Client: The target is sirohydrochlorin cobaltochelatase from Euryarchaeota.

Target sequence: MEALVLVGHGSKLPYSKQTVTEVADKIRAKGQFEVVEVGMMEFNHPTIPEAIQKVIDMGYKKIVVTPVFLAPGNHTERDIPTILGLLDEECHDENCDCHNHGHAHSHEHGHDHAHGHAHSHGDPMDIPEDVEIIYRKPMGADDRVIDIVLDRAKGL

Starting minibinder: GGELLKLFLKFLKTFPEEKLKEIAKLYELNVDGLSKEELAKKLYELQKKWYEPDNDDEELEEVAYEFAKIAYGDITEKEFRKRLAEAQ

The two are predicted to dock like this:
């Protein structure tokens, strides 16, 4: 029983969220996942933690997280994995405070902050030990992306 | 700065109500039972919480222009600036 969470970048305009939502609708219509949700990195809701928590609350124990991004970058290689608790080096500091020790638990400073915020911010969300997060790669230069780019260049 | 945010709200209030509903639905806001003024204010509050004075003015104008294209069709930037100025 698997849930899919698509990750979009987010924008002050609606188009980023709208586009990822349309992708989610089309994936949902294929019926390969029991639930498909969208989590946004910045600005828009639901956020990644909100989307993951929603599917956890629905009872899913296996959650595939897929960034709807063309290329890898700090978001796919650092920010999203940090939120998902997949970067041990950032979380292993037992006396650290790499994440605001004295107050990392009382509150998180690094809400969102959308723009102008520290890009590696964010405490990992609390994920139950019996929930498996499977994090996938961005699209990259997949042949299907190449076909799309060529079609658009030709006005199709 | 803060003057552009006030102008933004006034500008949204010039839009046809159905277009404000269309824009609000793109942001997945609940539009049921809301007046035109309430719709405009909800959209304004979204941008206000993301807005930093002196750093975001150009971006807020870009948002206003994109909303104007929904409200009034594919207007030119010259036509957009005329309508924005008229909303003051």
């Amino acid at each position: 029983m698997e849930a899919l969470v698509l990750v979009g970048h987010g924008s002050k305009l609606p188009y980023s969220k709208q586009t990822v939502t349309e992708v989610a609708d089309k994936i949902r219509a294929k019926g390969q996942f029991e639930v498909v949700e969208v989590g946004m990195m910045e600005f828009n809701h639901p956020t990644i933690p909100e989307a993951i928590q929603k599917v956890i609350d629905m009872g899913y124990k296996k959650i595939v997280v897929t960034p709807v991004f063309l290329a890898p970058g700090n978001h796919t290689e650092r920010d999203i994995p940090t939120i998902l608790g997949l970067l041990d080096e950032e979380c292993h500091d037992e006396n650290c405070d790499c994440h605001n020790h004295g107050h990392a638990h009382s509150h998180e400073h690094g809400h969102d902050h959308a723009h102008g915020h520290a890009h590696s911010h964010g405490d990992p969300m609390d994920i139950p030990e019996d929930v498996e997060i499977i994090y996938r790669k961005p699209m990259g230069a997949d042949d299907r992306v190449i076909d799309i780019v060529l079609d658009r260049a030709k006005g199709l | 700065g803060g003057e552009l945010l006030k102008l933004f709200l006034k500008f949204l209030k010039t839009f046809p109500e159905e277009k404000l509903k269309e824009i609000a639905k793109l942001y997945e806001l609940n539009v049921d039972g809301l007046s035109k003024e309430e719709l405009a204010k909800k959209l304004y509050e979204l941008q206000k919480k993301w807005y930093e004075p002196d750093n975001d003015d150009e971006e807020l104008e870009e948002v206003a222009y994109e909303f104007a294209k929904i409200a009034y069709g594919d207007i030119t930037e010259k036509e957009f600036r005329k309508r924005l100025a008229e909303a003051q």

Consultant: All structures and binding effects here are predicted from modelled interfaces, not measured.

Client: If L26→Y goes into the binder, is the complex more or less stable?

Consultant: Much less stable, by prediction. L26, on the binder's second helix, rests against the target's P14. With tyrosine, no reliable binding pose emerges, perhaps because the rigid ring fits poorly there.

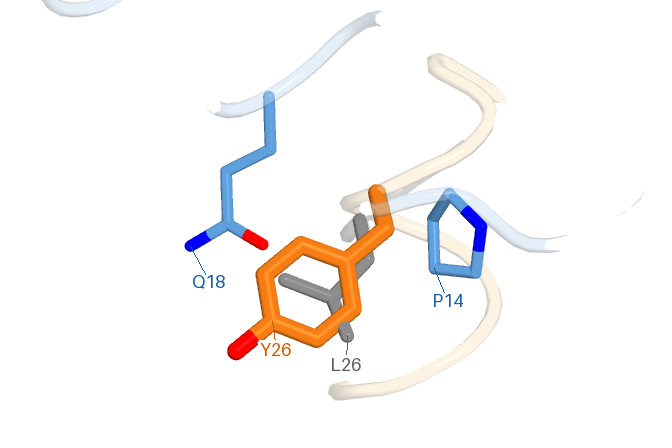
L26→Y laid onto the earlier pose near target P14 and Q18, with the old side chain gray, the new one orange and target residues blue. Only one of the repeated predictions is pictured each time, with dashes for its possible hydrogen bonds; some don't hold up in repeat predictions, and the text doesn't count them.

Client: Does E28→A/F67→T bind better or worse than the baseline?

Consultant: Far worse, as modelled. The binder's loop residue E28 forms a salt bridge with target K17, and F67 on helix 4 grazes target L13. The variant gives up both a charge and an aromatic ring and cannot be placed with confidence. Either loss could be responsible.

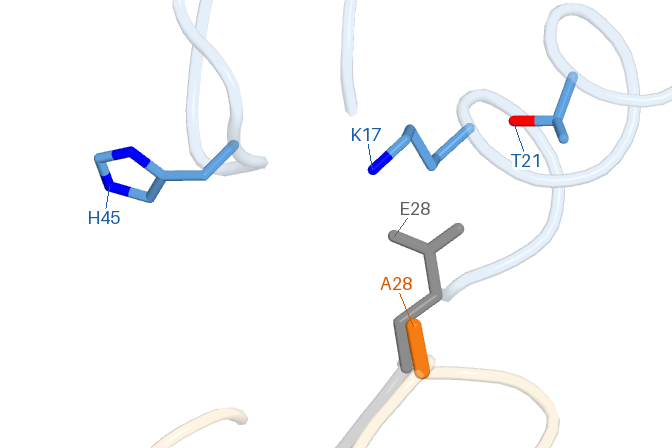
E28→A laid onto the earlier pose near target K17, T21 and H45.

Client: What do you expect from L26→V?

Consultant: Binding is likely to be severely impaired, and the pose becomes uncertain. Valine is still hydrophobic, but it is shorter and branches next to the backbone, so it may miss leucine's contact with target P14.

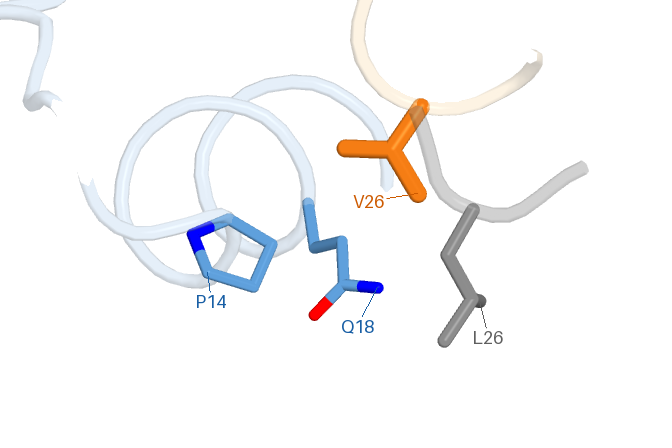
L26→V near target P14 and Q18.

Client: How does L26→M affect stability?

Consultant: The predicted complex is more stable, so this becomes the baseline. Methionine keeps the contact with target P14 and extends to Y15 and Q18. Its long, flexible chain seems to follow this target helix better than leucine can.

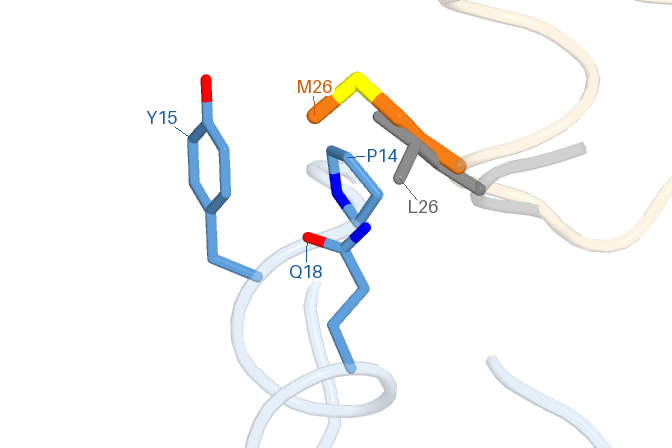
L26→M with target P14, Y15 and Q18.

Client: Is binding better or worse with W50→Y?

Consultant: Far worse, the prediction says. W50, on binder helix 3, lies against target K12 and F43, and its backbone hydrogen-bonds to K12. Tyrosine still touches both, and binder Y51 now meets K12, but the hydrogen bond goes, as does binder D56's salt bridge to K12. The smaller ring may seat this region less well.

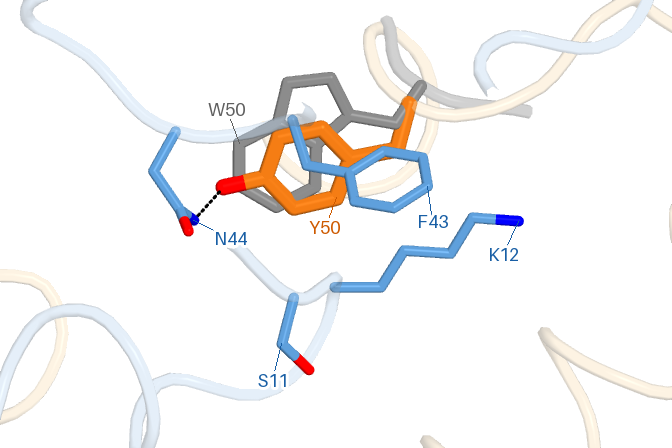
W50→Y near target S11, K12, F43 and N44, with the old binder laid onto the new pose.

Client: What is the outlook for W50→K?

Consultant: I expect much weaker binding, with no dependable pose. Lysine lacks the broad face that tryptophan presents to target K12 and F43, and its positive charge may repel K12.

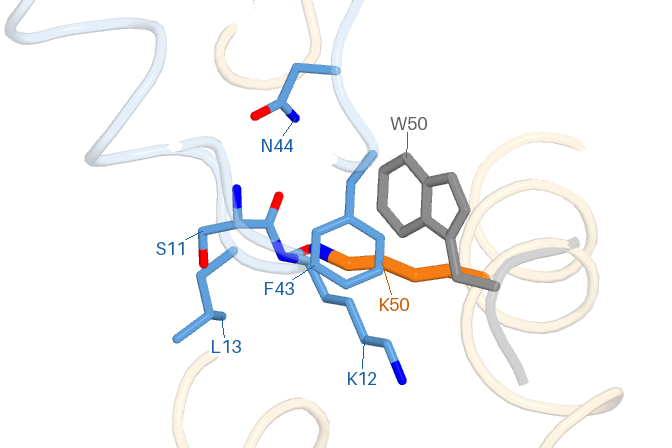
W50→K laid onto the earlier pose near target K12, L13 and F43.

Client: Would W50→V make the complex more or less stable?

Consultant: Far less stable in the model, again without a convincing pose. Since tyrosine, lysine and valine all fall short, I infer that target K12 and F43 favor tryptophan's large, flat surface.

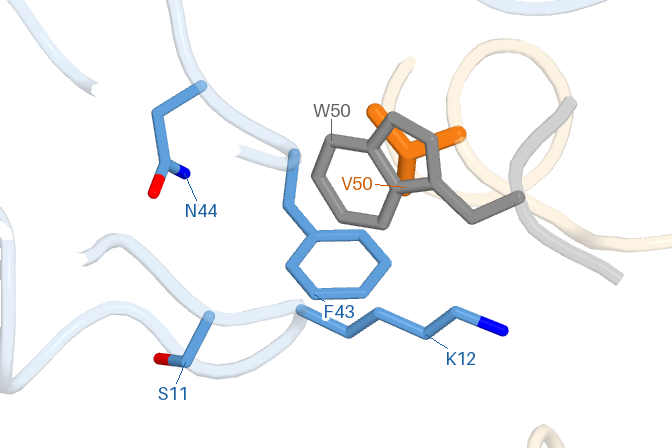
W50→V near target S11, K12, F43 and N44.

Client: Does P53→E help or hurt binding?

Consultant: It is predicted to help, and it joins the baseline. P53, on binder helix 3, has no consistent target contact, and glutamate only brushes target F43. The larger change is around target K12, which swaps its salt bridge from binder D56 to D54 and loses the hydrogen bond from W50's backbone. Removing proline may let the helix adjust, and that hydrogen bond appears dispensable.

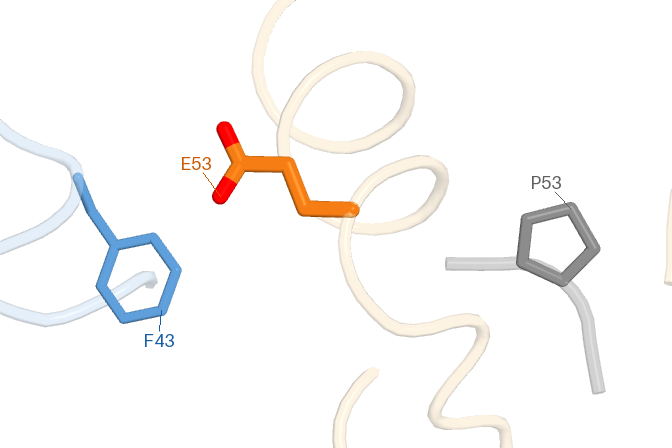
P53→E near target F43, with the old binder laid onto the new pose.

Client: What outcome do you expect for E28→D/E59→D?

Consultant: Likely improved binding, so both carry forward. Each acid gets shorter. Binder D28 touches target K17 without the former salt bridge, while D59 on helix 4 retains its packing and salt bridge with target K12. Elsewhere, binder M26 gains a backbone-to-backbone hydrogen bond with target Q18, binder E66 hydrogen-bonds to target Y15, and binder F67 meets target P14. The binder may sit more snugly, though neither mutation can take the credit alone.

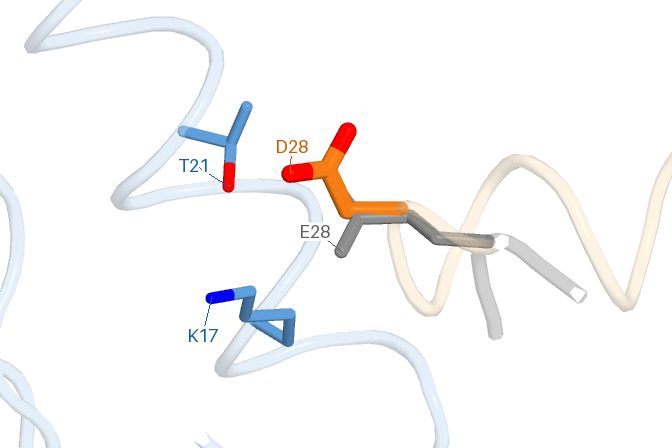
E28→D near target K17 and T21.

Client: Does E18→D change the stability of the complex?

Consultant: It is computed to be about equally stable, so the baseline stays. This position on binder helix 2 makes no lasting target contact with either acid, and the charge is preserved.

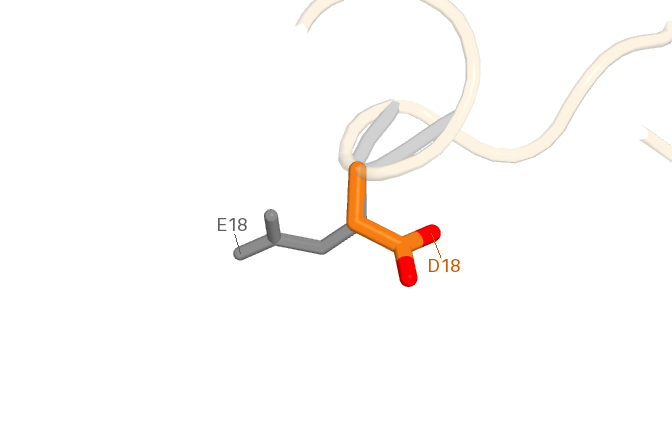
E18→D with the old binder laid onto the new pose and no target residue close enough to draw.

Client: Does E77→R bind better or worse?

Consultant: Worse, by prediction. Neither side chain at this position on binder helix 5 engages the target, so the contacts don't explain it. The charge reversal might act indirectly.

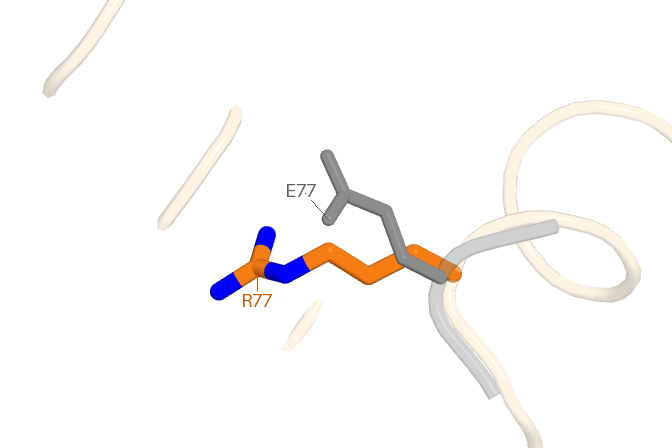
E77→R, with no target residue near enough to show.

Client: How should M26→L/D59→E compare with the baseline?

Consultant: Expected binding is far weaker. Leucine touches only target P14, giving up Y15 and Q18, while E59 engages target K12 much as aspartate does. Binder D28 now forms a salt bridge with target K17, but binder F67 leaves target P14 and binder W50 loses a hydrogen bond to target F43's backbone. This fits methionine's earlier advantage, although E59 may contribute too.

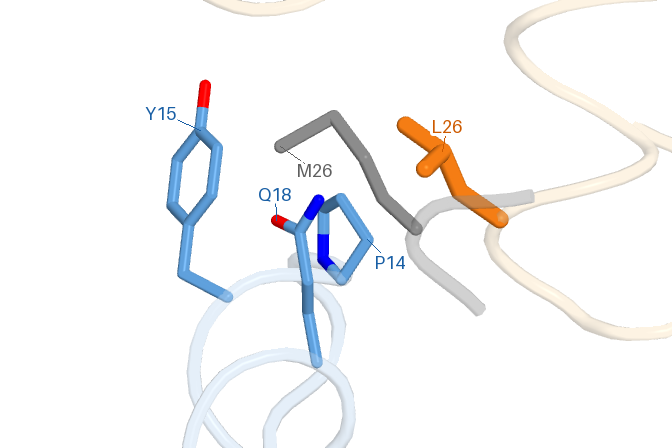
M26→L with target P14, Y15 and Q18.

Client: Is the complex more or less stable with Y27→D/F67→I?

Consultant: Much less stable as modelled, with no trustworthy pose. Y27, on binder helix 2, lies across target K12, L13 and P14 and hydrogen-bonds to K12's backbone, while binder F67 also covers P14. A short, charged aspartate seems ill-suited to that largely nonpolar surface, but the two mutations can't be separated.

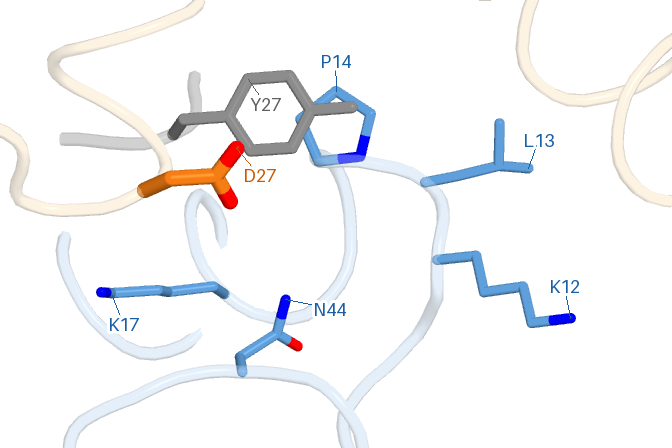
Y27→D near target K12, L13 and P14.

Client: Does I70→F leave binding better or worse?

Consultant: Far worse, in the prediction. I70, on binder helix 4, lightly touches target Y15, and phenylalanine holds no stable contact. Binder M26 loses Y15 as well, along with its hydrogen bond to target Q18. Binder F67 gains contact with target L13 and binder D28 a salt bridge to target K17, so the bulky ring may be shifting the whole interface.

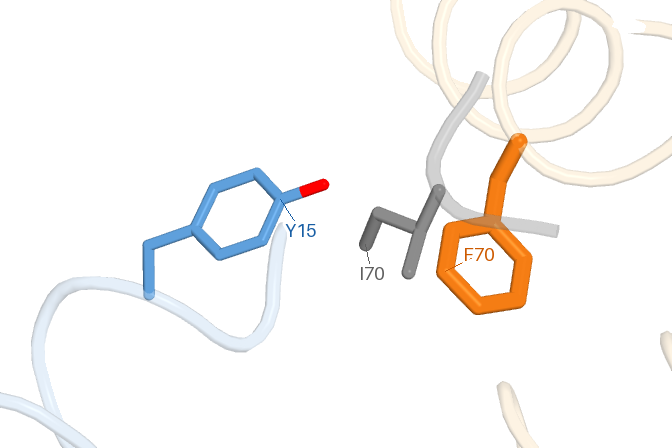
I70→F near target Y15.

Client: What is expected of K49→S/D56→N/F67→Y?

Consultant: Binding is likely improved, and all three enter the baseline. On binder helix 3, serine drops K49's hydrogen bond to target H45. In the following loop, N56 skims target K12 as aspartate does, and Y67 keeps an aromatic ring on target P14. Binder D28 also loses touch with target K17. These contacts offer no clear reason for the gain, and no mutation is isolated.

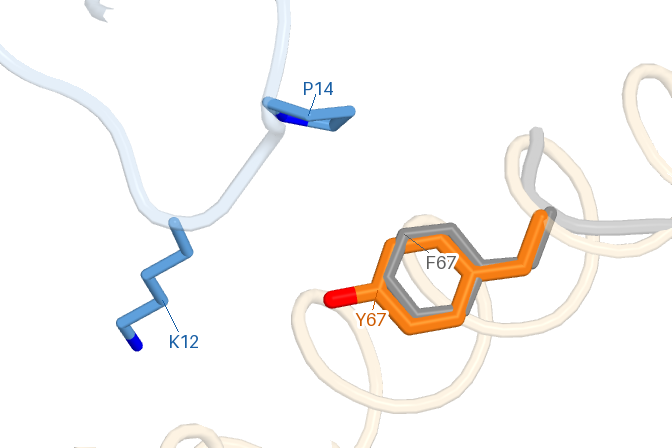
F67→Y near target K12 and P14.

Client: What does I70→V do to stability?

Consultant: The modelled complex is less stable. In this baseline, binder I70 sits against target Y15, and valine loses that contact. With phenylalanine also faring poorly, the site seems to need both isoleucine's reach and its compact shape.

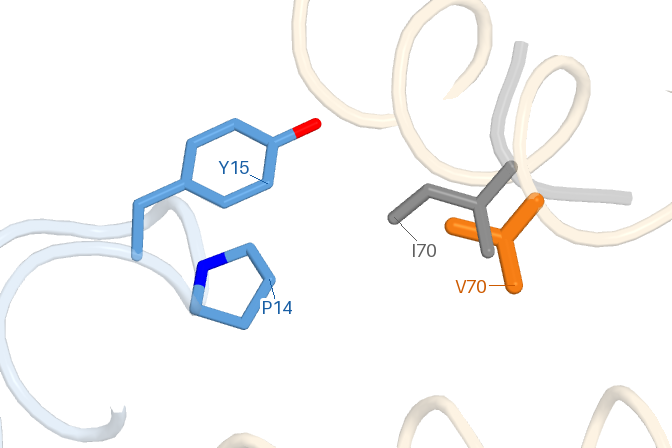
I70→V near target P14 and Y15.

Client: Is I23→S better or worse for binding?

Consultant: Predicted binding is far worse. I23, on binder helix 2, only grazes target P14, and serine loses even that. Binder M26 also lets go of target Q18, and binder V63 of target L13. New contacts from binder D28, E62 and E66, to target K17, L13 and P14 respectively, don't compensate. Isoleucine may brace the helices that present the binding residues.

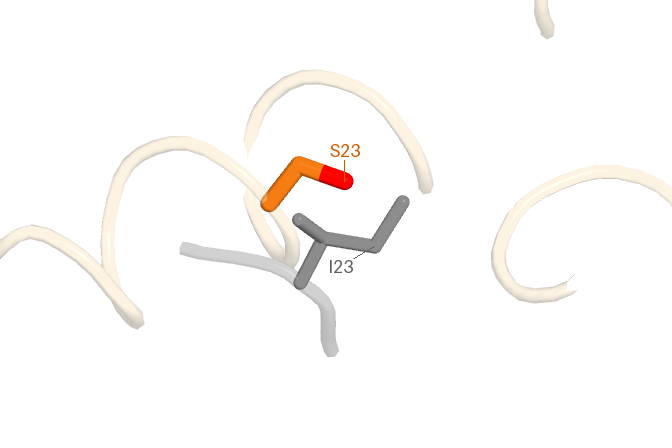
I23→S, with no target residue close enough to draw.

Client: What do you anticipate for M26→T?

Consultant: Binding is likely to be greatly impaired. Threonine touches target P14 and Q18 but loses Y15 and the backbone hydrogen bond to Q18, although binder D28 gains a salt bridge to target K17. Like valine, it is probably too short to span this patch.

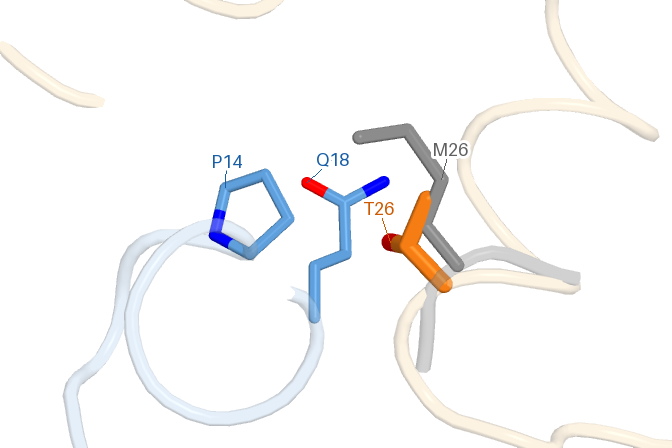
M26→T near target P14 and Q18, with the old binder laid onto the new pose.

Client: Which design comes out best overall?

Consultant: The one carrying L26→M/E28→D/K49→S/P53→E/D56→N/E59→D/F67→Y. It is predicted to bind far better than the starting design, with a confidently modelled interface.

Final sequence: GGELLKLFLKFLKTFPEEKLKEIAKMYDLNVDGLSKEELAKKLYELQKSWYEEDNNDEDLEEVAYEYAKIAYGDITEKEFRKRLAEAQ

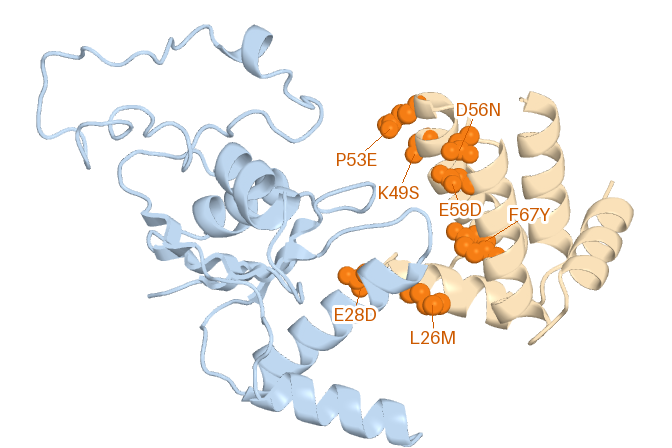
The final complex, with the target pale blue, the binder pale orange and side chains that differ from the start as orange spheres.

Client: So what does this target want from a binder?

Consultant: The predictions favor enclosing the target's loop residues K12 and L13 and the adjoining helix at P14, Y15 and Q18. Target K12 takes salt bridges from binder D54 and D59, and hydrogen bonds to its backbone from binder Y27 and Q47. A tryptophan at binder position 50 covers target K12 and F43.

Along the nonpolar stretch, the favored binder has Y27 and V63 against target L13, an aromatic residue at 67 against P14, and isoleucine at 70 against Y15, to which binder E66 hydrogen-bonds. Position 26 does best with a long, flexible methionine spanning target P14, Y15 and Q18.

The predictions argue against short, branched or aromatic replacements for binder M26, smaller residues at 50, resizing I70, serine at 23 and arginine at 77. Nor do they reward a salt bridge to target K17 at the expense of the central packing: it appears in several variants predicted to bind far worse, and the best design does without it.